# An antibody interface on a winged helix-turn-helix regulator

The surface covered by this antibody Fv spans an acidic loop, the helix that follows it, and a second helix bearing exposed valines. It belongs to a winged helix-turn-helix transcriptional regulator from Oscillospiraceae. All structures and outcomes here are computational predictions, untested by experiment.

Target sequence: MCQEPHKHTCLVSRAKAHILENDKLDPLCDIFKVLSDPTRMRIILALVDTEMCVCDLADVAESSQSNISHQLRQMRQTGIVKSRKEGKSVFYSLDDDHIKTIIVQAVNHVAHMR

Starting antibody: VH: QVQLQESGPGLVAPSQSLSITCTVSGFSLRRNIVNWVRQPPGKGLEWLGMITGRGTTFYNSALKSRLSISKDNSKSQVFLKMNSLHTDDTARYYCARLRLLSLDYWGQGTTLTVSS VL: DIVLTQSPASLSASVGETVTITCRASGNISRDLAWYQQKQGKSPQLLVYYADNLYDGVPSRFSGSGSGTQYSLKINSLQPDDFGSYYCQHKDNRTLTFGGGTKLEIK

Predicted complex (target, then binder):
Amino acid sequence: MCQEPHKHTCLVSRAKAHILENDKLDPLCDIFKVLSDPTRMRIILALVDTEMCVCDLADVAESSQSNISHQLRQMRQTGIVKSRKEGKSVFYSLDDDHIKTIIVQAVNHVAHMR
Amino acid sequence: QVQLQESGPGLVAPSQSLSITCTVSGFSLRRNIVNWVRQPPGKGLEWLGMITGRGTTFYNSALKSRLSISKDNSKSQVFLKMNSLHTDDTARYYCARLRLLSLDYWGQGTTLTVSS
Amino acid sequence: DIVLTQSPASLSASVGETVTITCRASGNISRDLAWYQQKQGKSPQLLVYYADNLYDGVPSRFSGSGSGTQYSLKINSLQPDDFGSYYCQHKDNRTLTFGGGTKLEIK
Repeated sequence: MCQEPHKHTCLVSRAKAHILENDKLDPLCDIFKVLSDPTRMRIILALVDTEMCVCDLADVAESSQSNISHQLRQMRQTGIVKSRKEGKSVFYSLDDDHIKTIIVQAVNHVAHMR
Repeated sequence: QVQLQESGPGLVAPSQSLSITCTVSGFSLRRNIVNWVRQPPGKGLEWLGMITGRGTTFYNSALKSRLSISKDNSKSQVFLKMNSLHTDDTARYYCARLRLLSLDYWGQGTTLTVSS
Repeated sequence: DIVLTQSPASLSASVGETVTITCRASGNISRDLAWYQQKQGKSPQLLVYYADNLYDGVPSRFSGSGSGTQYSLKINSLQPDDFGSYYCQHKDNRTLTFGGGTKLEIK
């Protein structure tokens, strides 16, 4: 229980004004849950640079094609990746520039940690 | 440590074909993308194409009919082949590694002169 | 395909000056733009990636900025070692393109 009412009135009220509604907060959290997995992060980092098929992504992530296909399905459902067909091949890419920006800035941040 | 080094024939006659080799060390070709870039004397940089870890290739559309990029992962070598050479193909040819949408390591380049 | 137009094509400046080189894209490239320095007789070297991220080891007097179709490279406190050519570069999912270059000469 807060023992200082003036802190509760000022700080808590300001913090509550910045809280997103649940219908926006849940999708935001889902994005970060998807991004926090090492296998999915390897896929995403590869897709920053170029579109790739499942075979390419399996090699880059050092994982089976079946596991990569499963991961891609999850990332597509959350709007992180998209796909296109060219002949017999299916190519994946990042769905929008916002995901790309998040990843590049995160990599830059990690490079500056000491 | 990451290194790329190009080697090629130096001088080639018009209408013939070019073959240039990029030898890499300090990284795996299976997990990395290598690009080819050229620079005519006194002019700017021109991207030629790239090859992914599994061997998928993408080319400059203006040159696609004359270009072929391949590699040998076990020898750590990437190959650029170009057919039907013209004198305006005279340039310094570079290979470079792609990381985060940028070419972070470049070879020293090898000069190709196309002359009769 | 995206076309990158650099300006100026060449410029001269004195040591200690601040210079700005610009790169204009023919369409929105969403900060997917890098800058390279090429000293005479040398290979290009990466300076900035993703519009404003300084590559490791590059002096902080270099900075990139921009969004949409307009991007800039700024060099504060110009040093004698900064002369050479500068290129911008964009990459989409399949292809990569360079700007035409800017030649920087030190007075």

Numbering runs sequentially along each chain. Antibody residues are labelled heavy or light; unlabelled residues belong to the target.

Initially, heavy CDR-H3 meets V48 and D49, light CDR-L3 follows T50 and E51, and heavy CDR-H1 and CDR-H2 reach D56, D59 and E62. Other light-chain residues cover the helix from D97 to N108. Each variant is built on, and compared with, the current lead, the best design so far.

## The two helices

The first variant, heavy T52K with light N53L, is predicted to bind better and becomes the current lead. Heavy T52 only grazed the target, whereas lysine hydrogen-bonds to T50 and the E51 backbone. Light L53 extends the asparagine's contact with N108 to V104 and Q105, plausibly because leucine suits this partly nonpolar face. Either mutation could account for the gain.

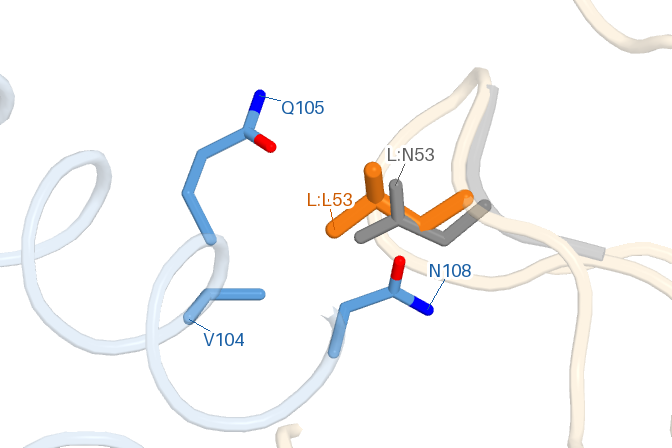
Light N53L beside V104, Q105 and N108, with the old side chain gray, the new one orange and target residues blue. In every panel, a dashed line is a polar contact in that particular model; the text follows the consensus of the predictions, so the two can differ.

Combining light L53E and light R94L is predicted to destabilize the complex. Glutamate hydrogen-bonds to N108 but gives up packing against V104 and Q105, probably a poor exchange. Light position 94 makes little contact before or after.

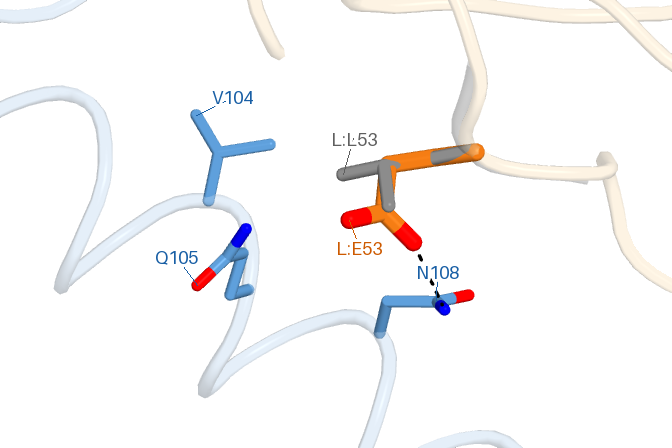
Light L53E with V104, Q105 and N108.

Heavy K52I and light S30K are together predicted to stabilize the complex, and both carry forward. Isoleucine trades the lysine's hydrogen bonds for packing against T50, M52 and D56, suggesting that a nonpolar group fits here despite the surrounding acids. Light K30 replaces a hydrogen bond to D97 with a salt bridge.

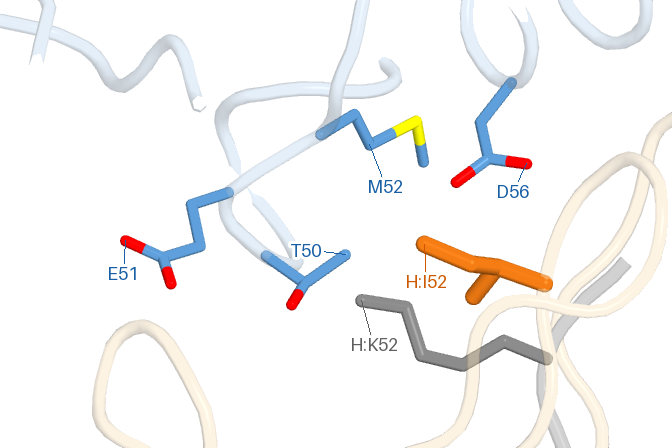
Heavy K52I with T50, E51, M52 and D56.

## The loop from D49 to E51

With heavy L100K and light N93H, the antibody is predicted to bind far worse. Both retain their backbone hydrogen bonds, lysine still lies against V107, and histidine adds contact with S93. The contacts do not explain the drop, although placing a charge against valine may be costly.

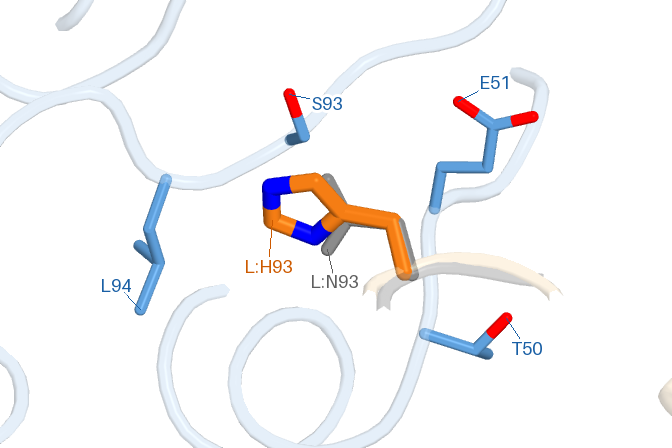
Light N93H with T50, E51, S93 and L94.

Heavy L101H plus light N93D is also predicted to bind far worse. Histidine hydrogen-bonds to the V48 and D49 backbone but loses the leucine's packing on V48. Aspartate keeps the backbone bonds to T50 and E51 while bringing negative charge close to E51. Lost packing and repulsion may both contribute.

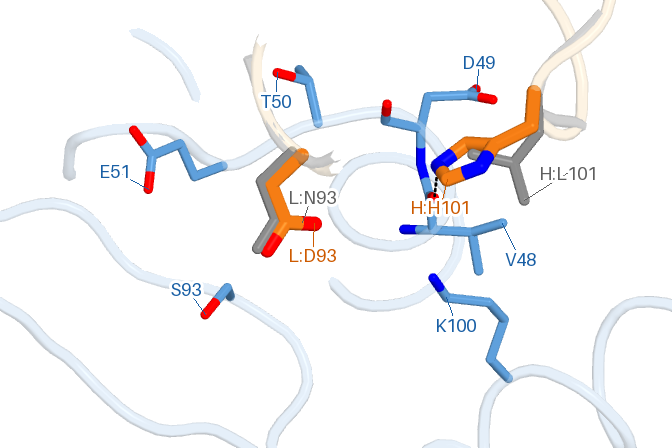
Light N93D and heavy L101H with V48, D49, T50, E51, S93 and K100.

Pairing heavy I52V with light N93Q leaves predicted binding about unchanged, so the current lead stays. The smaller valine keeps only the M52 contact. Glutamine still bonds to T50 and reaches the E51 backbone with its side chain, replacing a bond between the two backbones.

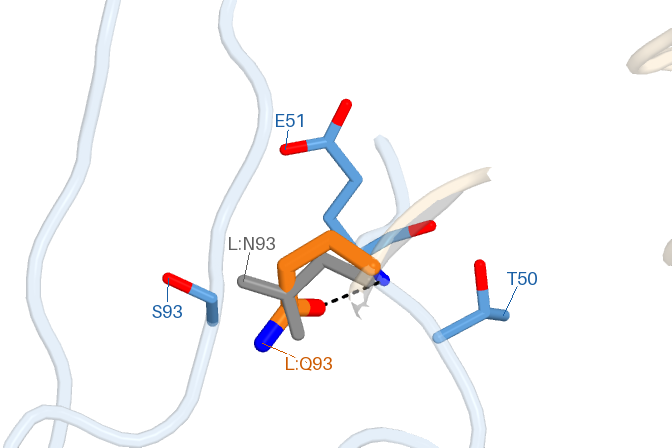
Light N93Q with T50, E51 and S93.

The variant carrying heavy L100F and light R94P is predicted to bind worse. Phenylalanine retains the D49 and V107 contacts and adds L45. Proline, however, removes the salt bridges that light R94 makes to E51 and E86 in the current lead, and neighbouring light N93 loses its backbone bonds. That disruption may outweigh the added packing.

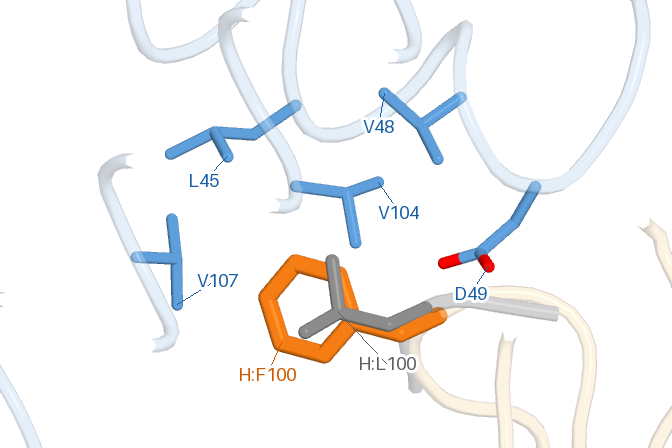
Heavy L100F with L45, V48, D49, V104 and V107.

Three mutations, heavy L98Q, heavy L101Q and light L53G, are jointly predicted to destabilize the complex. The glutamines preserve the leucines' packing and add hydrogen bonds to D49 and K100, respectively, while glycine abandons Q105 and N108. New hydrogen bonds may gain little here, since polar groups must shed water to form them.

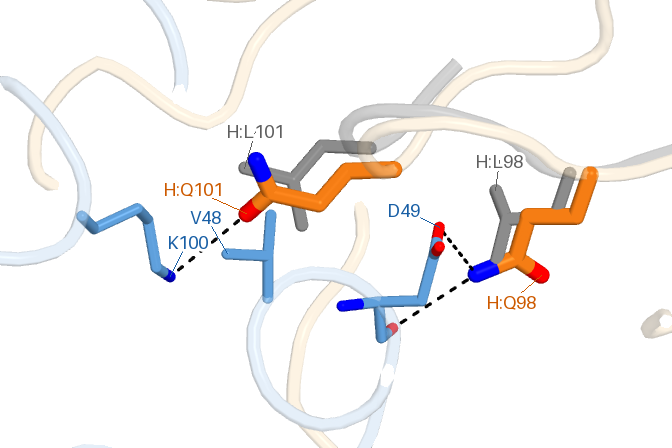
Heavy L101Q and heavy L98Q with V48, D49 and K100.

## The region around D56 and D59

Heavy R30L, light D32S and light L54F make no appreciable difference to predicted binding and are not retained. Leucine rests against D59 as arginine did, and light position 54 remains peripheral. Serine loses the salt bridge to K100, suggesting that this charge pair is dispensable.

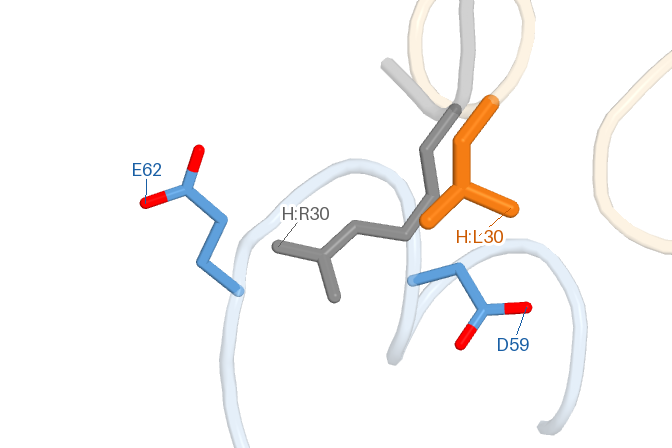
Heavy R30L with D59 and E62.

A variant with heavy R31Y, heavy I52H and light L54N is predicted to destabilize the complex greatly. Tyrosine lies against D59 and V60 but forfeits the arginine's salt bridge to E62. Histidine hydrogen-bonds to T50 yet loses the packing on M52 and D56. The new backbone bond from light N54 to N108 apparently cannot compensate.

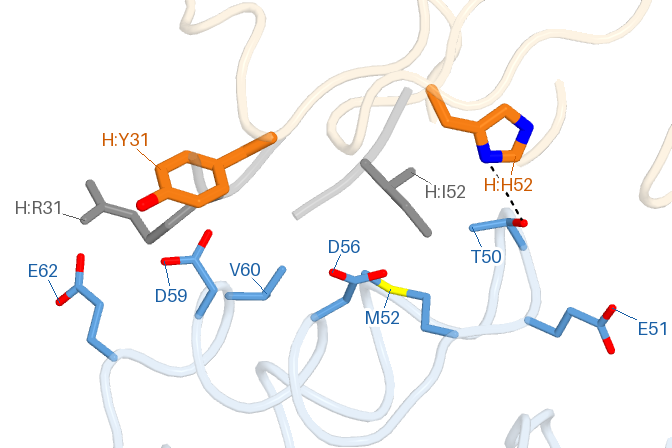
Heavy R31Y and heavy I52H with T50, E51, M52, D56, D59, V60 and E62.

Introducing heavy R54Y and heavy L100P gives an antibody predicted to bind worse. Tyrosine packs against C55 and D56 but cannot reproduce the salt bridge to D59. Proline, which has no backbone NH, loses the hydrogen bond to D49 and most contact with V107. Either loss could matter.

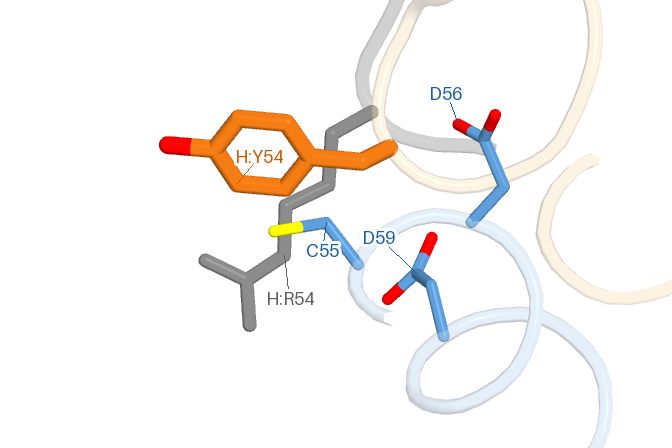
Heavy R54Y with C55, D56 and D59.

Heavy R30G, heavy I52H and heavy G53Y are likewise predicted to bind worse in combination. Glycine lets go of D59, and histidine again packs only against T50. Tyrosine adds contacts with M52 and V60 where there was no side chain, but these seem insufficient to offset the losses.

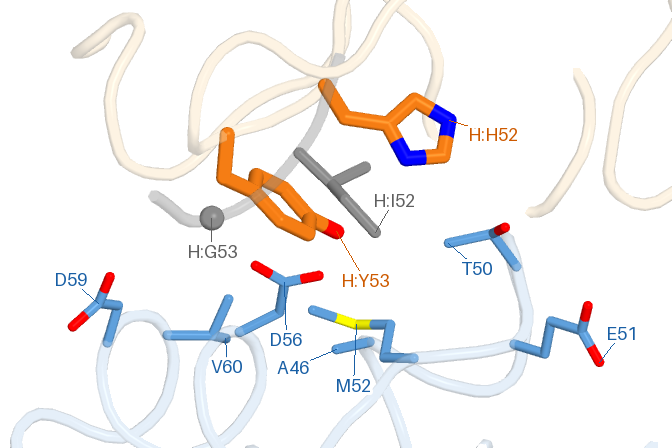
Heavy I52H and heavy G53Y with A46, T50, E51, M52, D56, D59 and V60.

When heavy I52L accompanies heavy L100Y, the antibody is predicted to bind far worse. Both new residues keep their predecessors' partners: T50, M52 and D56 for leucine, D49 and V107 for tyrosine. Side-chain shape may matter, but the contacts offer no clear explanation.

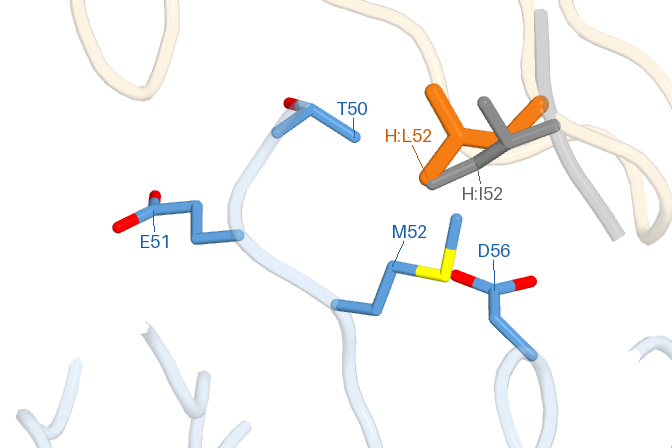
Heavy I52L with T50, E51, M52 and D56.

Heavy G53D, heavy F58H and light K30V are predicted to destabilize the complex. Aspartate introduces a likely repulsion with D59, and nearby heavy R30 and heavy R31 lose packing contacts. Valine still touches D97 but cannot form the lysine's salt bridge. Heavy position 58 stays marginal.

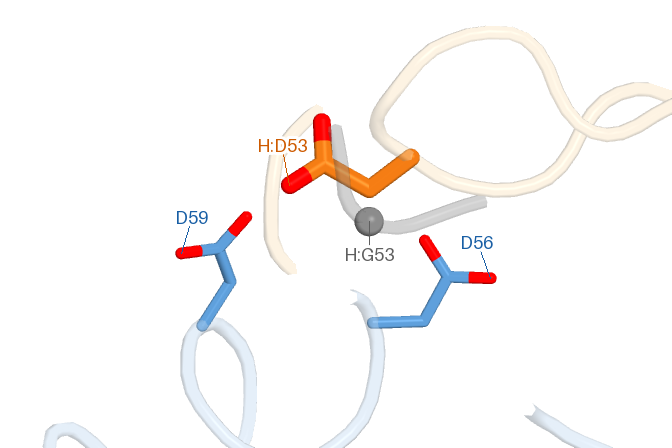
Heavy G53D with D56 and D59.

## The light-chain contacts

The combination of heavy F58Y, light D32S and light N93Q is predicted to bind better and becomes the current lead. Tyrosine only brushes F91, serine gives up the K100 salt bridge, and glutamine again bonds to the E51 backbone through its side chain. The contacts do not account for the gain. Both light mutations appeared in neutral variants, but with different partners, so heavy F58Y cannot be credited alone.

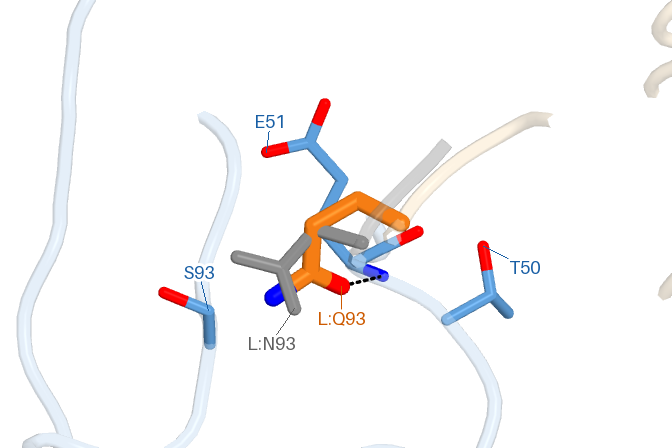
Light N93Q with T50, E51 and S93.

Heavy Y58F with light Y50S is predicted to bind worse. The heavy reversion changes only glancing contacts. Light Y50, by contrast, lay across K100, T101 and V104 and hydrogen-bonded to T101. Serine is too short to cover that surface, making it the likelier cause.

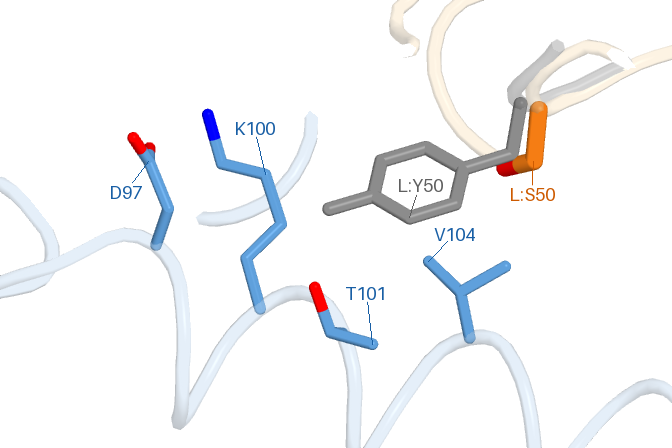
Light Y50S with D97, K100, T101 and V104.

Together, heavy R99Q, heavy L101Y and light Y50M are predicted to destabilize the complex severely. Heavy position 99 scarcely meets D49 either way. Heavy Y101 adds hydrogen bonds to K100 and the V48 backbone, but light M50 keeps only V104, and light Y49 loses its packing there. The added bonds apparently do not replace aromatic coverage of the helix.

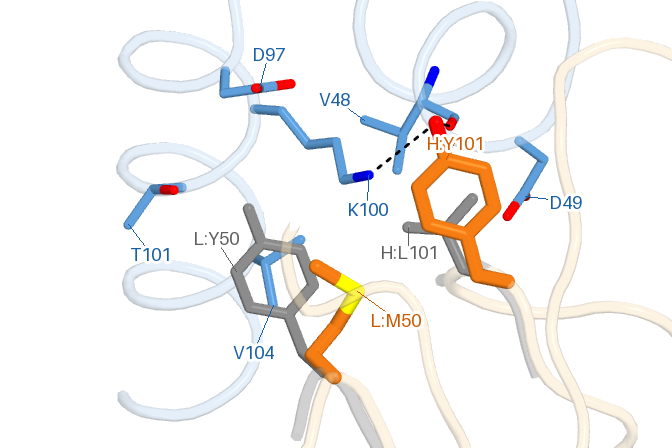
Heavy L101Y and light Y50M with V48, D49, D97, K100, T101 and V104.

With heavy S28G, light Y49L and light K91R, the Fv is predicted to bind worse. Glycine removes only a faint E62 contact, and arginine keeps the bond to the D49 backbone while adding one to T50. Leucine loses the tyrosine's packing on V104 and N108 and its hydrogen bond to N108, the most plausible cost.

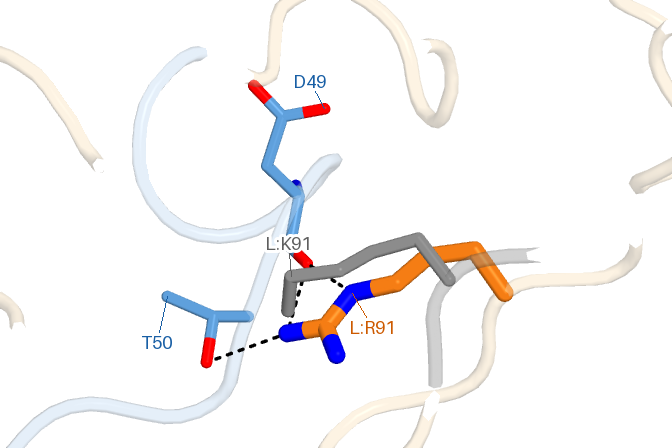
Light K91R with D49 and T50.

## What this target wants from a binder

The best design overall carries heavy T52I and F58Y with light S30K, D32S, N53L and N93Q. It is predicted to bind far better than the starting antibody, with a confidently modelled interface.

Final antibody: VH: QVQLQESGPGLVAPSQSLSITCTVSGFSLRRNIVNWVRQPPGKGLEWLGMIIGRGTTYYNSALKSRLSISKDNSKSQVFLKMNSLHTDDTARYYCARLRLLSLDYWGQGTTLTVSS VL: DIVLTQSPASLSASVGETVTITCRASGNIKRSLAWYQQKQGKSPQLLVYYADLLYDGVPSRFSGSGSGTQYSLKINSLQPDDFGSYYCQHKDQRTLTFGGGTKLEIK

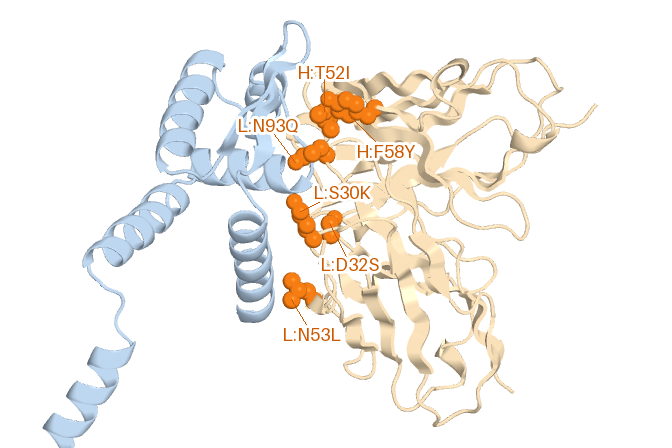
The whole final complex, with the target pale blue, the antibody pale orange and side chains that differ from the start as orange spheres.

Because mutations were made in groups, individual preferences remain inferences. The predictions favor broad coverage of the K100 to N108 helix by tyrosines at light 49 and 50 and leucine at light 53. They favor leucines at heavy 98, 100 and 101 against V48, D49 and V107, and a β-branched nonpolar residue at heavy 52 against M52. Backbone hydrogen bonds from heavy 100 and 101 hold D49, while a neutral amide side chain at light 93 suits T50 and E51.

Around this core, the predictions favor positive charge near the target's acids: arginines at heavy 31 and 54 by E62 and D59, light K30 by D97, and light R94 by E51 and E86. The salt bridge to K100 appears optional. They disfavor acidic residues beside E51 or D59, prolines in the contacting loops, smaller replacements for the light-chain tyrosines, and trading close packing for extra hydrogen bonds.